# Shaping a nanobody against an Emticicia DUF1579 protein

A phenylalanine juts from a helix of the target, a DUF1579 domain-containing protein from Emticicia, and nanobody side chains gather around its ring. All structures and binding effects here are computed: presumably reasonable guesses, but not measurements.

Target sequence: MAQKHPGTFFLDIVERFFFNKIMENLDAKRTQLEKFVGKWTTVGQILPTSNKAGADIRGHESYEWLEGEYFLLHNSEIEMGDHHQRTLEVFSFEAQENHFMTQFYDNTGNSGQFQVTLMDDLWIFRGETLLFKGGFSENDTVFAGVWEQLNQEKVWAPYMHIKLVKEV

Starting nanobody: EVQLVESGGGLVQPGGSLTLSCAASGFISRIYGMAWYRQAPGKKRELVAFIINQGSTGYMDSVKGRFTISRDNAKNSVYLQMNSLRAEDTAVYYCAATFGPPFYISWGQGTLVTVSS

The two are predicted to dock like this:
């Protein structure tokens, strides 16, 4: 049965130390996600293949905390060639160090999840058939990377380059 | 929802040893840390030892050097090795899982440890 944690005034020193250690881990994760917070201009490219021309990507992203800072809300609006895409994405914490989970929904009726891992400044978004690898640069004013898609031959292949530039 | 199942309690003589086990199942991906608490008759429930997901541990002063908390991630289990047991260690021992945020605790049913001649 679950019970709420009592107020800190009545905790012994060891119990306060326990909860403080957990809070330090959560604060570290909030700091990692804080780098996304703000508004961004999106540029990018869908890569050409032998059968299809590529396309330019332009748009905007916004990231903001839901009150309480347990969930980061991401809104995306981009044009990919003639296609207009709106995506809502919610980041949540995983208990494991440097791990996050996202849930997304878009205007074509698709939805899904990414497991997000941060390894040595590399951000990896892993889904069933989509994989993103990228990171921050320019004092965290640029976030850029490559989307890969699992093709019919079960091989990961790059298909989209994305760059977000923080708006002033 | 998480289920916590303790085992390993019993009667032991002073100076003896026991190992307590706690297996967690159900919605365990939200557990940020696990701990053993104890409650002796007429006393408050008190934290004995904790382990957080990144491996840091802590102990109440009276058990340092005698008790060791450890974790087996493959079995989602936490153990308390209790050595050099004393009469004052007699209590019901509870496994606890800490969820957050916001923080709350889920408790096992408890296992009795009696240290007596």
């Amino acid at each position: 049965m679950a019970q709420k944690h009592p107020g800190t005034f009545f905790l012994d020193i060891v119990e306060r130390f326990f909860f403080n250690k957990i809070m330090e881990n959560l604060d570290a994760k909030r700091t990692q996600l804080e780098k996304f917070v703000g508004k961004w201009t999106t540029v990018g490219q869908i890569l050409p293949t032998s059968n299809k021309a590529g396309a330019d990507i332009r748009g905007h992203e916004s990231y903001e905390w839901l009150e309480g800072e347990y969930f980061l809300l991401h809104n995306s609006e981009i044009e990919m060639g003639d296609h207009h895409q709106r995506t809502l994405e919610v980041f949540s914490f995983e208990a494991q160090e440097n791990h996050f989970m996202t849930q997304f929904y878009d205007n074509t009726g698709n939805s899904g999840q990414f497991q997000v891992t941060l390894m040595d400044d590399l951000w990896i978004f892993r889904g069933e058939t989509l994989l993103f690898k990228g990171g921050f640069s320019e004092n965290d004013t640029v976030f850029a990377g490559v989307w890969e898609q699992l093709n019919q031959e079960k091989v990961w292949a790059p298909y989209m380059h994305i760059k977000l530039v923080k708006e002033v | 929802e998480v289920q916590l199942v303790e085992s390993g309690g019993g009667l032991v003589q002073p100076g003896g040893s026991l190992t307590l086990s706690c297996a967690a199942s159900g919605f365990i991906s939200r557990i940020y840390g696990m701990a053993w608490y104890r409650q002796a008759p007429g006393k408050k429930r008190e934290l004995v030892a904790f382990i957080i997901n990144q491996g840091s541990t802590g102990y109440m002063d009276s058990v340092k050097g005698r008790f060791t908390i450890s974790r087996d991630n493959a079995k989602n289990s936490v153990y308390l090795q209790m050595n050099s047991l004393r009469a004052e260690d007699t209590a019901v021992y509870y496994c606890a899982a800490t969820f957050g945020p916001p923080f709350y605790i889920s408790w096992g049913q408890g296992t009795l440890v009696t240290v007596s001649s």

Residues are numbered sequentially along each chain, not by an antibody scheme. That phenylalanine is target F18, which meets binder A35, L47, F50 and I52. The site also takes in target F19, I22, M23 and L26, a loop at Y70 and a stretch around A95. Every swap is in the binder, and each mutant is made from, and compared with, the best design so far.

## The rim of the site

What does Y104W do in CDR3?

It is predicted to impair binding. Binder Y104 rests against A2 at the target's N terminus, whereas the tryptophan mutant cannot be placed on the target reliably. The larger ring may fit poorly, so tyrosine stays.

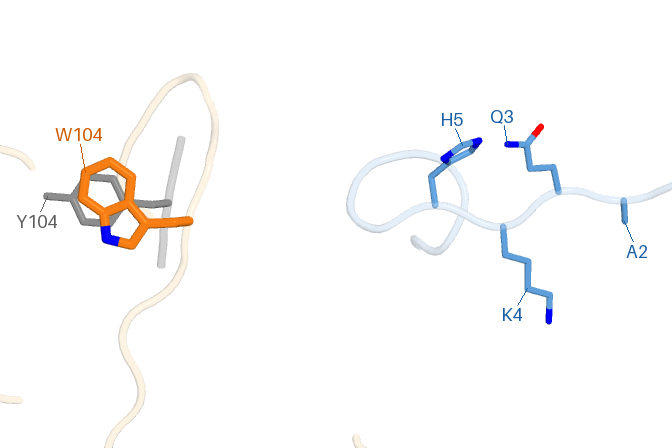
Y104W near target A2, Q3, K4 and H5, with the old side chain gray, the new one orange and target residues blue. Throughout, dashed lines are the polar contacts of just the one model drawn; only those that persist from model to model count as bonds in the text.

How does I31F fare in CDR1?

The modelled interface deteriorates, and the swap is dropped. Isoleucine only grazes target A95, and with phenylalanine the nanobody's position becomes uncertain. Crowding is possible, but so faint a contact explains little.

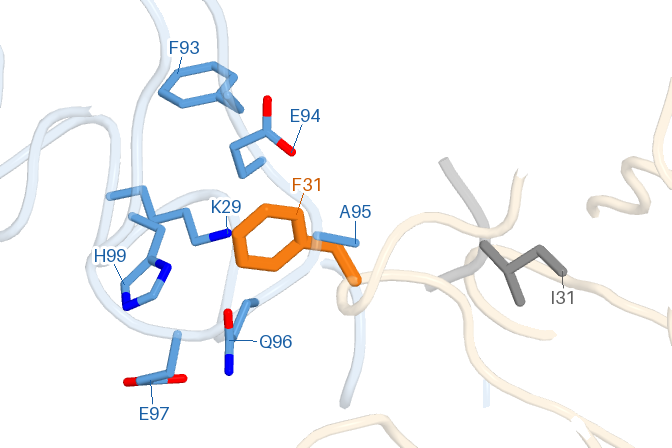
I31F, laid onto the earlier design's pose, near target K29 and F93 to E97.

What comes of N53V+Q54D in CDR2?

The modelled interface improves, and both swaps are carried forward. Binder position 53 trades a hydrogen bond to the backbone of target A95 for nonpolar contact with that residue. Position 54 gives up its hydrogen bond to target N25 and just brushes N25 and N98, while binder I105 loses target F19. Valine may suit the small, nonpolar alanine, but neither swap can be credited alone.

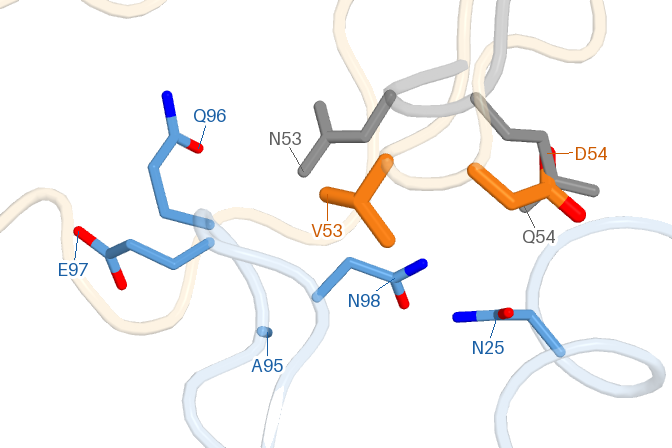
N53V+Q54D beside target N25 and A95 to N98.

## CDR3 and the hydrophobic helix face

Does F99V make a difference?

Yes, the modelled interaction gets stronger, making this the best design so far. Neither side chain keeps a consistent contact with the target, but binder F103 gains target Y70 and leaves I22. The benefit may be indirect, through the way CDR3 sits.

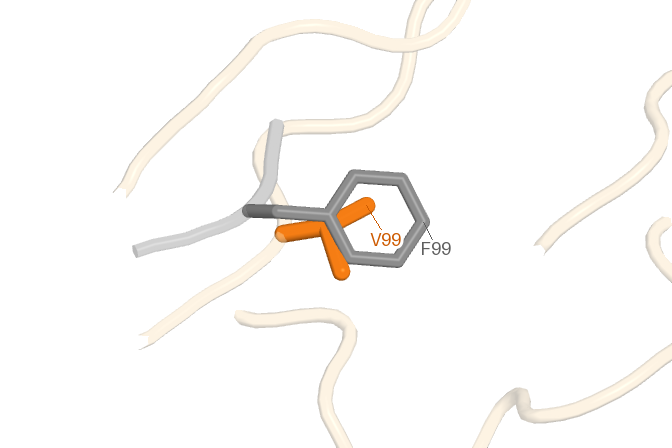
F99V, with no target residue close enough to be drawn.

What happens with T98V+P101I?

Predicted binding is about the same, so the pair is not adopted. Binder V98 adds target F18 to the threonine's contacts with F19 and I22, and binder I101 meets target Y70 as proline does. Elsewhere, binder L47 loses target V14 and binder F103 loses target Y70. Gains and losses may cancel.

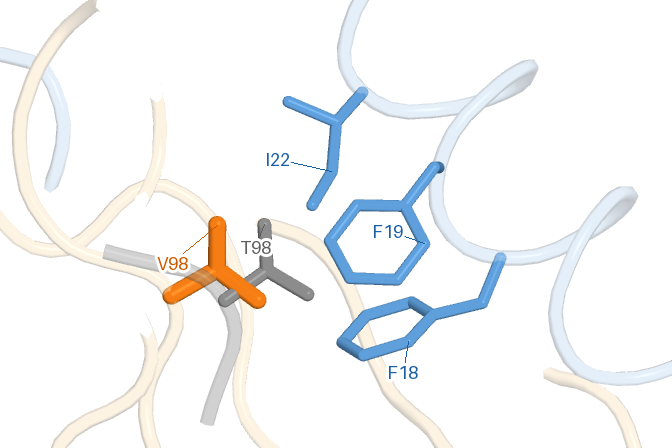
T98V beside target F18, F19 and I22.

What is the effect of F103I?

The modelled interaction gets weaker, and phenylalanine is retained. Its ring lies against target M23 and Y70, while isoleucine reaches only M23. Both side chains are hydrophobic, so reach or aromatic shape probably matters here.

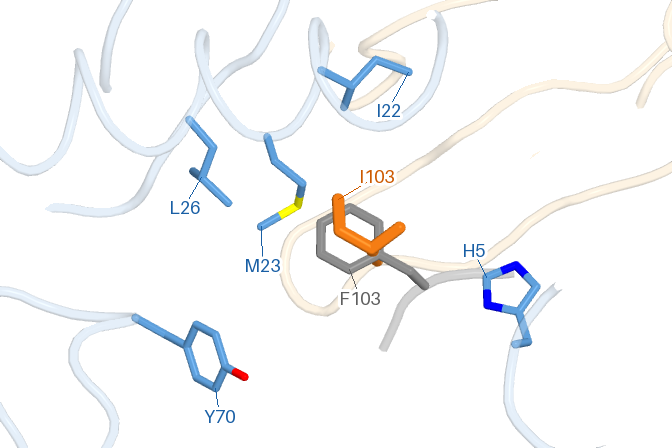
F103I among target H5, I22, M23, L26 and Y70.

## The loops facing target A95 and Y70

How does the interface respond to R30T in CDR1?

The modelled interface deteriorates, so arginine stays. Either side chain merely skims target A95, which does not explain the result. The effect may travel through the loops, since binder Y32 loses target F93 and binder T98 loses target F19.

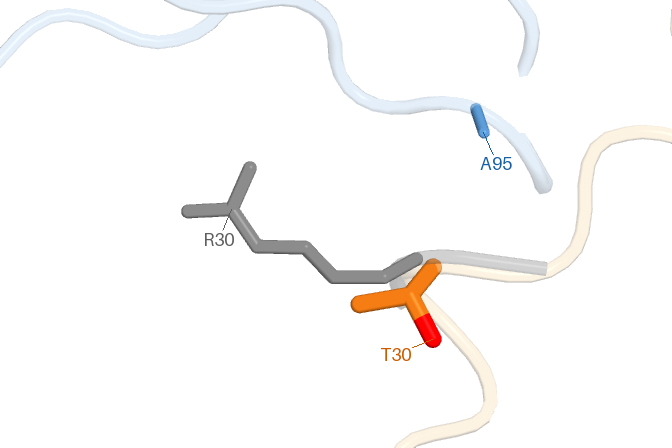
R30T next to target A95.

What about Y32L+P101A, spanning CDR1 and CDR3?

The pair is predicted to impair binding severely and is discarded. Beforehand, binder Y32 nestles among target I22, L26, F93 and A95, and binder P101 leans on target Y70. The mutant has no dependable placement, so its contacts cannot show how the blame divides.

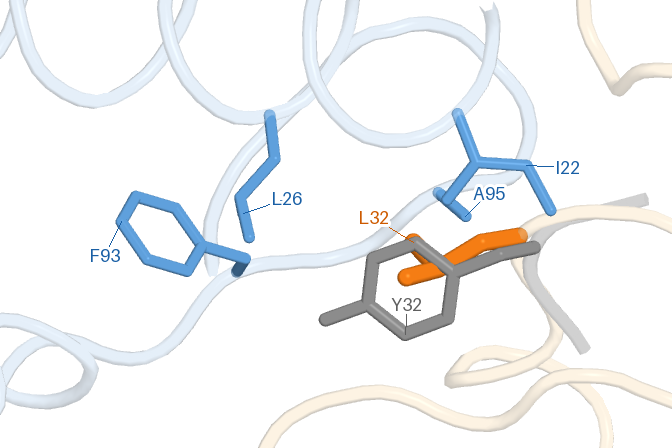
Y32L, one swap of the pair, with target I22, L26, F93 and A95.

Where does D54Y in CDR2 lead?

The modelled interaction gets much weaker, and aspartate remains. Binder D54 sits against target N25, whereas tyrosine lies along target Q96 and E97 and hydrogen-bonds to the backbone from A95 to E97. Binder F103 also gains target L26, but CDR1 loses ground: its I28 contact and S29 backbone hydrogen bond with target Q96 vanish, as does its Y32 contact with target F93. The new bonds seem to come at the cost of dislodging a neighbouring loop.

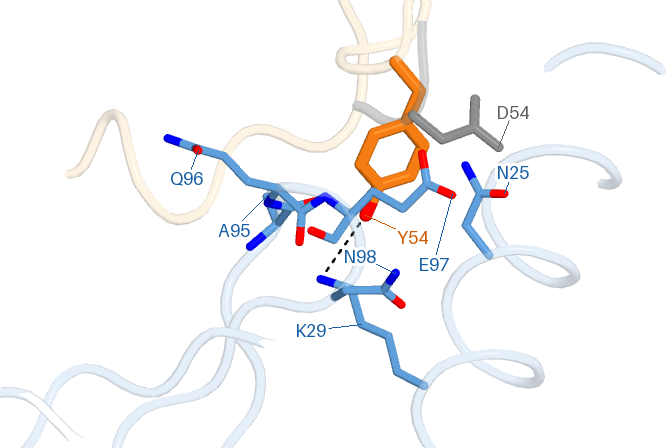
D54Y near target N25, K29 and A95 to N98.

What does P101A do by itself?

It is predicted to impair binding and is left out. Alanine still touches target Y70, yet binder S29 loses its backbone hydrogen bond to target Q96, and binder V53 loses target Q96 and N98. Proline restricts the backbone, which may help seat the whole nanobody.

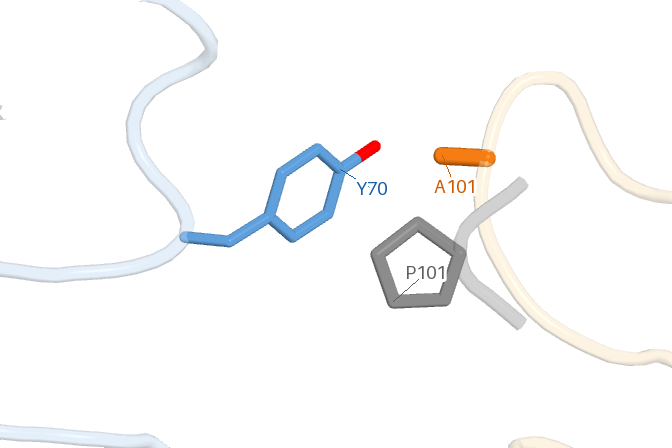
P101A beside target Y70.

And Y32L by itself?

The modelled interface is about as good as before, and tyrosine is kept. Leucine holds target I22 and A95 but not L26 or F93, and binder I28 and S29 let go of target Q96. Binder D54 gains a hydrogen bond to target N25 while nearing the like charge of E97. Leucine thus appears tolerable alone, though it deepens the predicted loss from P101A.

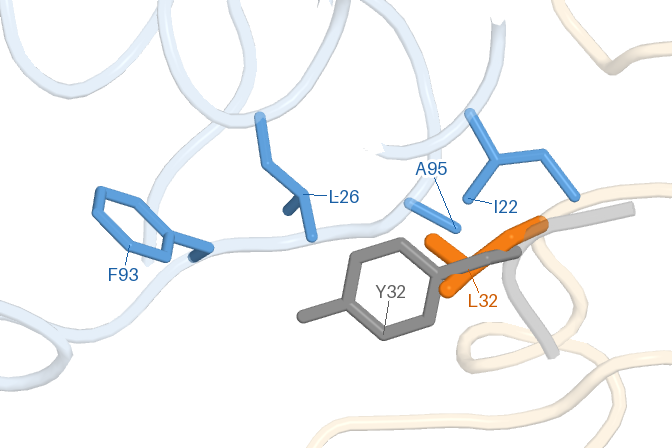
Y32L among target I22, L26, F93 and A95.

## The helix face and its flanks

How does T98V fare alone?

It is predicted to improve binding and joins the best design so far. Valine keeps target F19 and I22 and adds F18. It resembles threonine in shape but has a methyl in place of the hydroxyl, which probably suits this oily patch. The result also suggests that P101I offsets the benefit in the earlier pair.

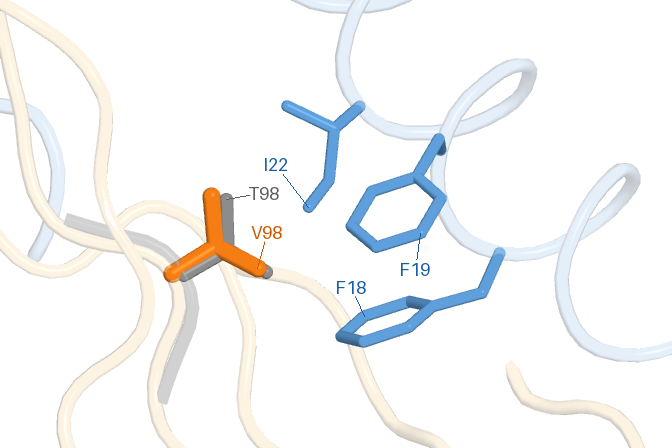
T98V facing target F18, F19 and I22.

What follows from F103R+I105T in CDR3?

The modelled interface deteriorates, and neither swap is kept. Binder F103 spans target K4, M23, L26 and Y70, but arginine scarcely reaches M23. Binder I105 rests on target P6 and F19, while threonine finds no lasting partner. Both swaps put polar groups where nonpolar packing was, so either could contribute.

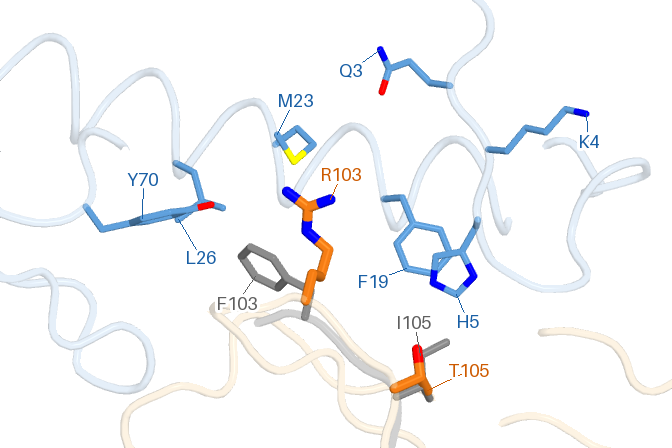
F103R+I105T near target K4, F19, M23, L26 and Y70.

Does Y32V in CDR1 change the picture?

Predicted binding holds roughly level, so the design stays as it is. Valine keeps target I22 and A95 but misses F93. Binder S29 and I31 lose their backbone hydrogen bonds to the target, while binder D54 bonds to target N25 and approaches the negative E97. Nonpolar contact with target I22 and A95 may be most of what this position needs.

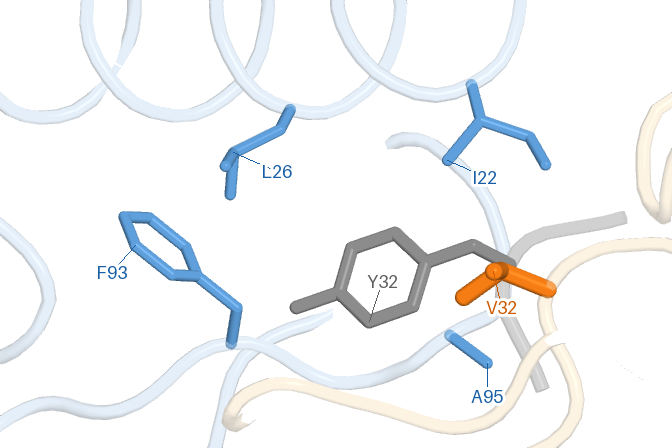
Y32V with target I22, L26, F93 and A95.

How does V53W play out in CDR2?

The modelled interaction gets weaker, leaving valine in place. Valine tucks against target A95, Q96 and N98, whereas tryptophan lies on N25 and E97. Binder S29 and I31 lose their backbone bonds to target Q96, and binder L47 loses target F18. The bulky ring plausibly nudges the nanobody out of position.

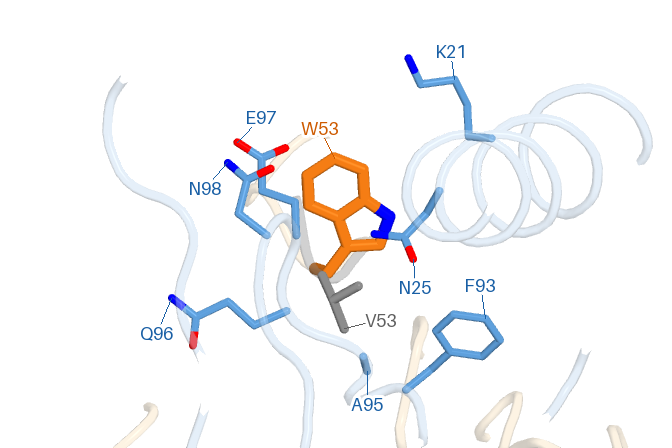
V53W near target K21, N25, F93 and A95 to N98.

What does F103V bring to CDR3?

This swap is predicted to impair binding and is set aside. Of the ring's target partners, K4, M23, L26 and Y70, valine retains only M23. Binder D54 gains a salt bridge with target K21, but CDR1's backbone bonds to target Q96 disappear. Like isoleucine, valine seems too short to span the patch.

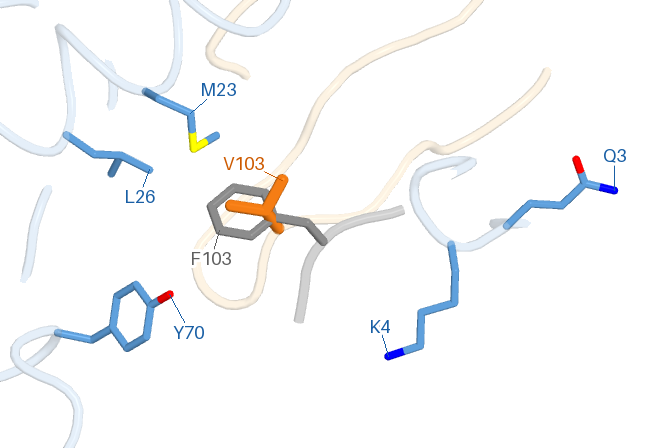
F103V beside target K4, M23, L26 and Y70.

What is the result of Y32D in CDR1?

The modelled interface deteriorates, and tyrosine remains. Aspartate keeps target I22 but loses F93 and A95. CDR1's backbone bonds to target Q96 also go, but they do so with the tolerated valine too. The likelier cost is a negative charge in nonpolar surroundings.

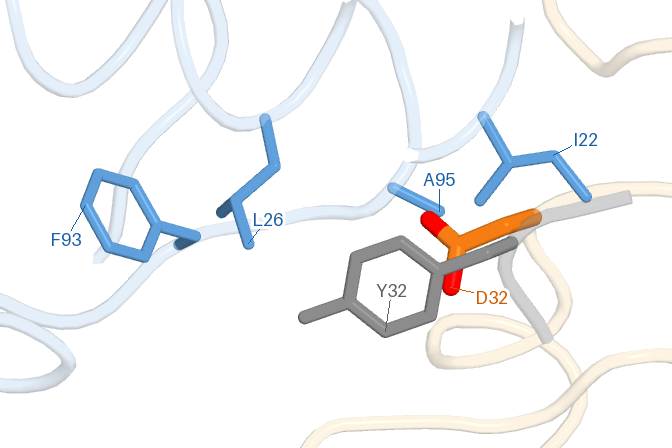
Y32D among target I22, L26, F93 and A95.

How does F103R behave on its own?

The modelled interaction gets weaker, so it is not taken up. Arginine gives up target K4, L26 and Y70 and only brushes M23, although binder Y32 gains target L26. Length alone is apparently not enough, and a flexible, charged side chain seems a poor substitute for a flat, nonpolar ring.

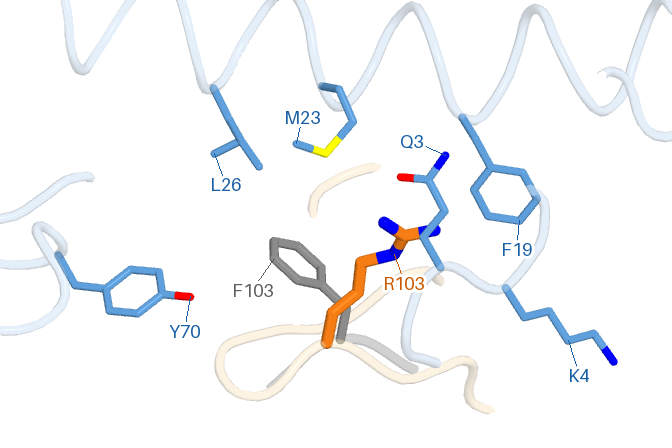
F103R near target K4, F19, M23, L26 and Y70.

## The whole interface

The highest-ranked design carries N53V+Q54D+T98V+F99V. Its predicted binding is far better than that of the start, and its interface is modelled with moderate confidence.

Final nanobody: EVQLVESGGGLVQPGGSLTLSCAASGFISRIYGMAWYRQAPGKKRELVAFIIVDGSTGYMDSVKGRFTISRDNAKNSVYLQMNSLRAEDTAVYYCAAVVGPPFYISWGQGTLVTVSS

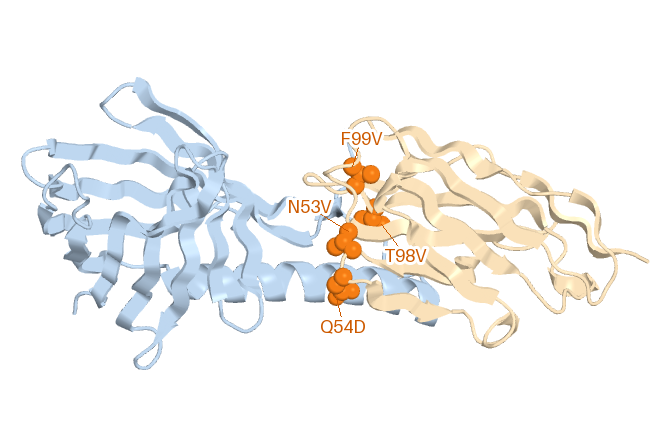
The final complex, with the target pale blue, the binder pale orange and side chains that differ from the start as orange spheres.

What does this target want from a binder?

The predictions favor nonpolar cover for the helix face. Binder A35, L47, F50 and I52 surround target F18, and binder Y37 hydrogen-bonds to target E15, though none of these is varied. In CDR3, the preference is for valine at 98 against target F18, F19 and I22, proline at 101 beside target Y70, and phenylalanine at 103 across target M23, L26 and Y70. Valine also outranks phenylalanine at binder position 99, without steady contact.

Around target A95 and Q96, the predictions favor compact CDR2 side chains, V53 together with D54, which seem to leave room for CDR1's backbone hydrogen bonds. Binder position 32 accepts tyrosine, leucine or valine, while R30, I31 and Y104 each outrank the one alternative tried.

The binder changes predicted to be worth avoiding are large aromatics at 53 or 54, aspartate at 32, smaller or charged side chains at 103, and alanine at 101, especially alongside leucine at 32.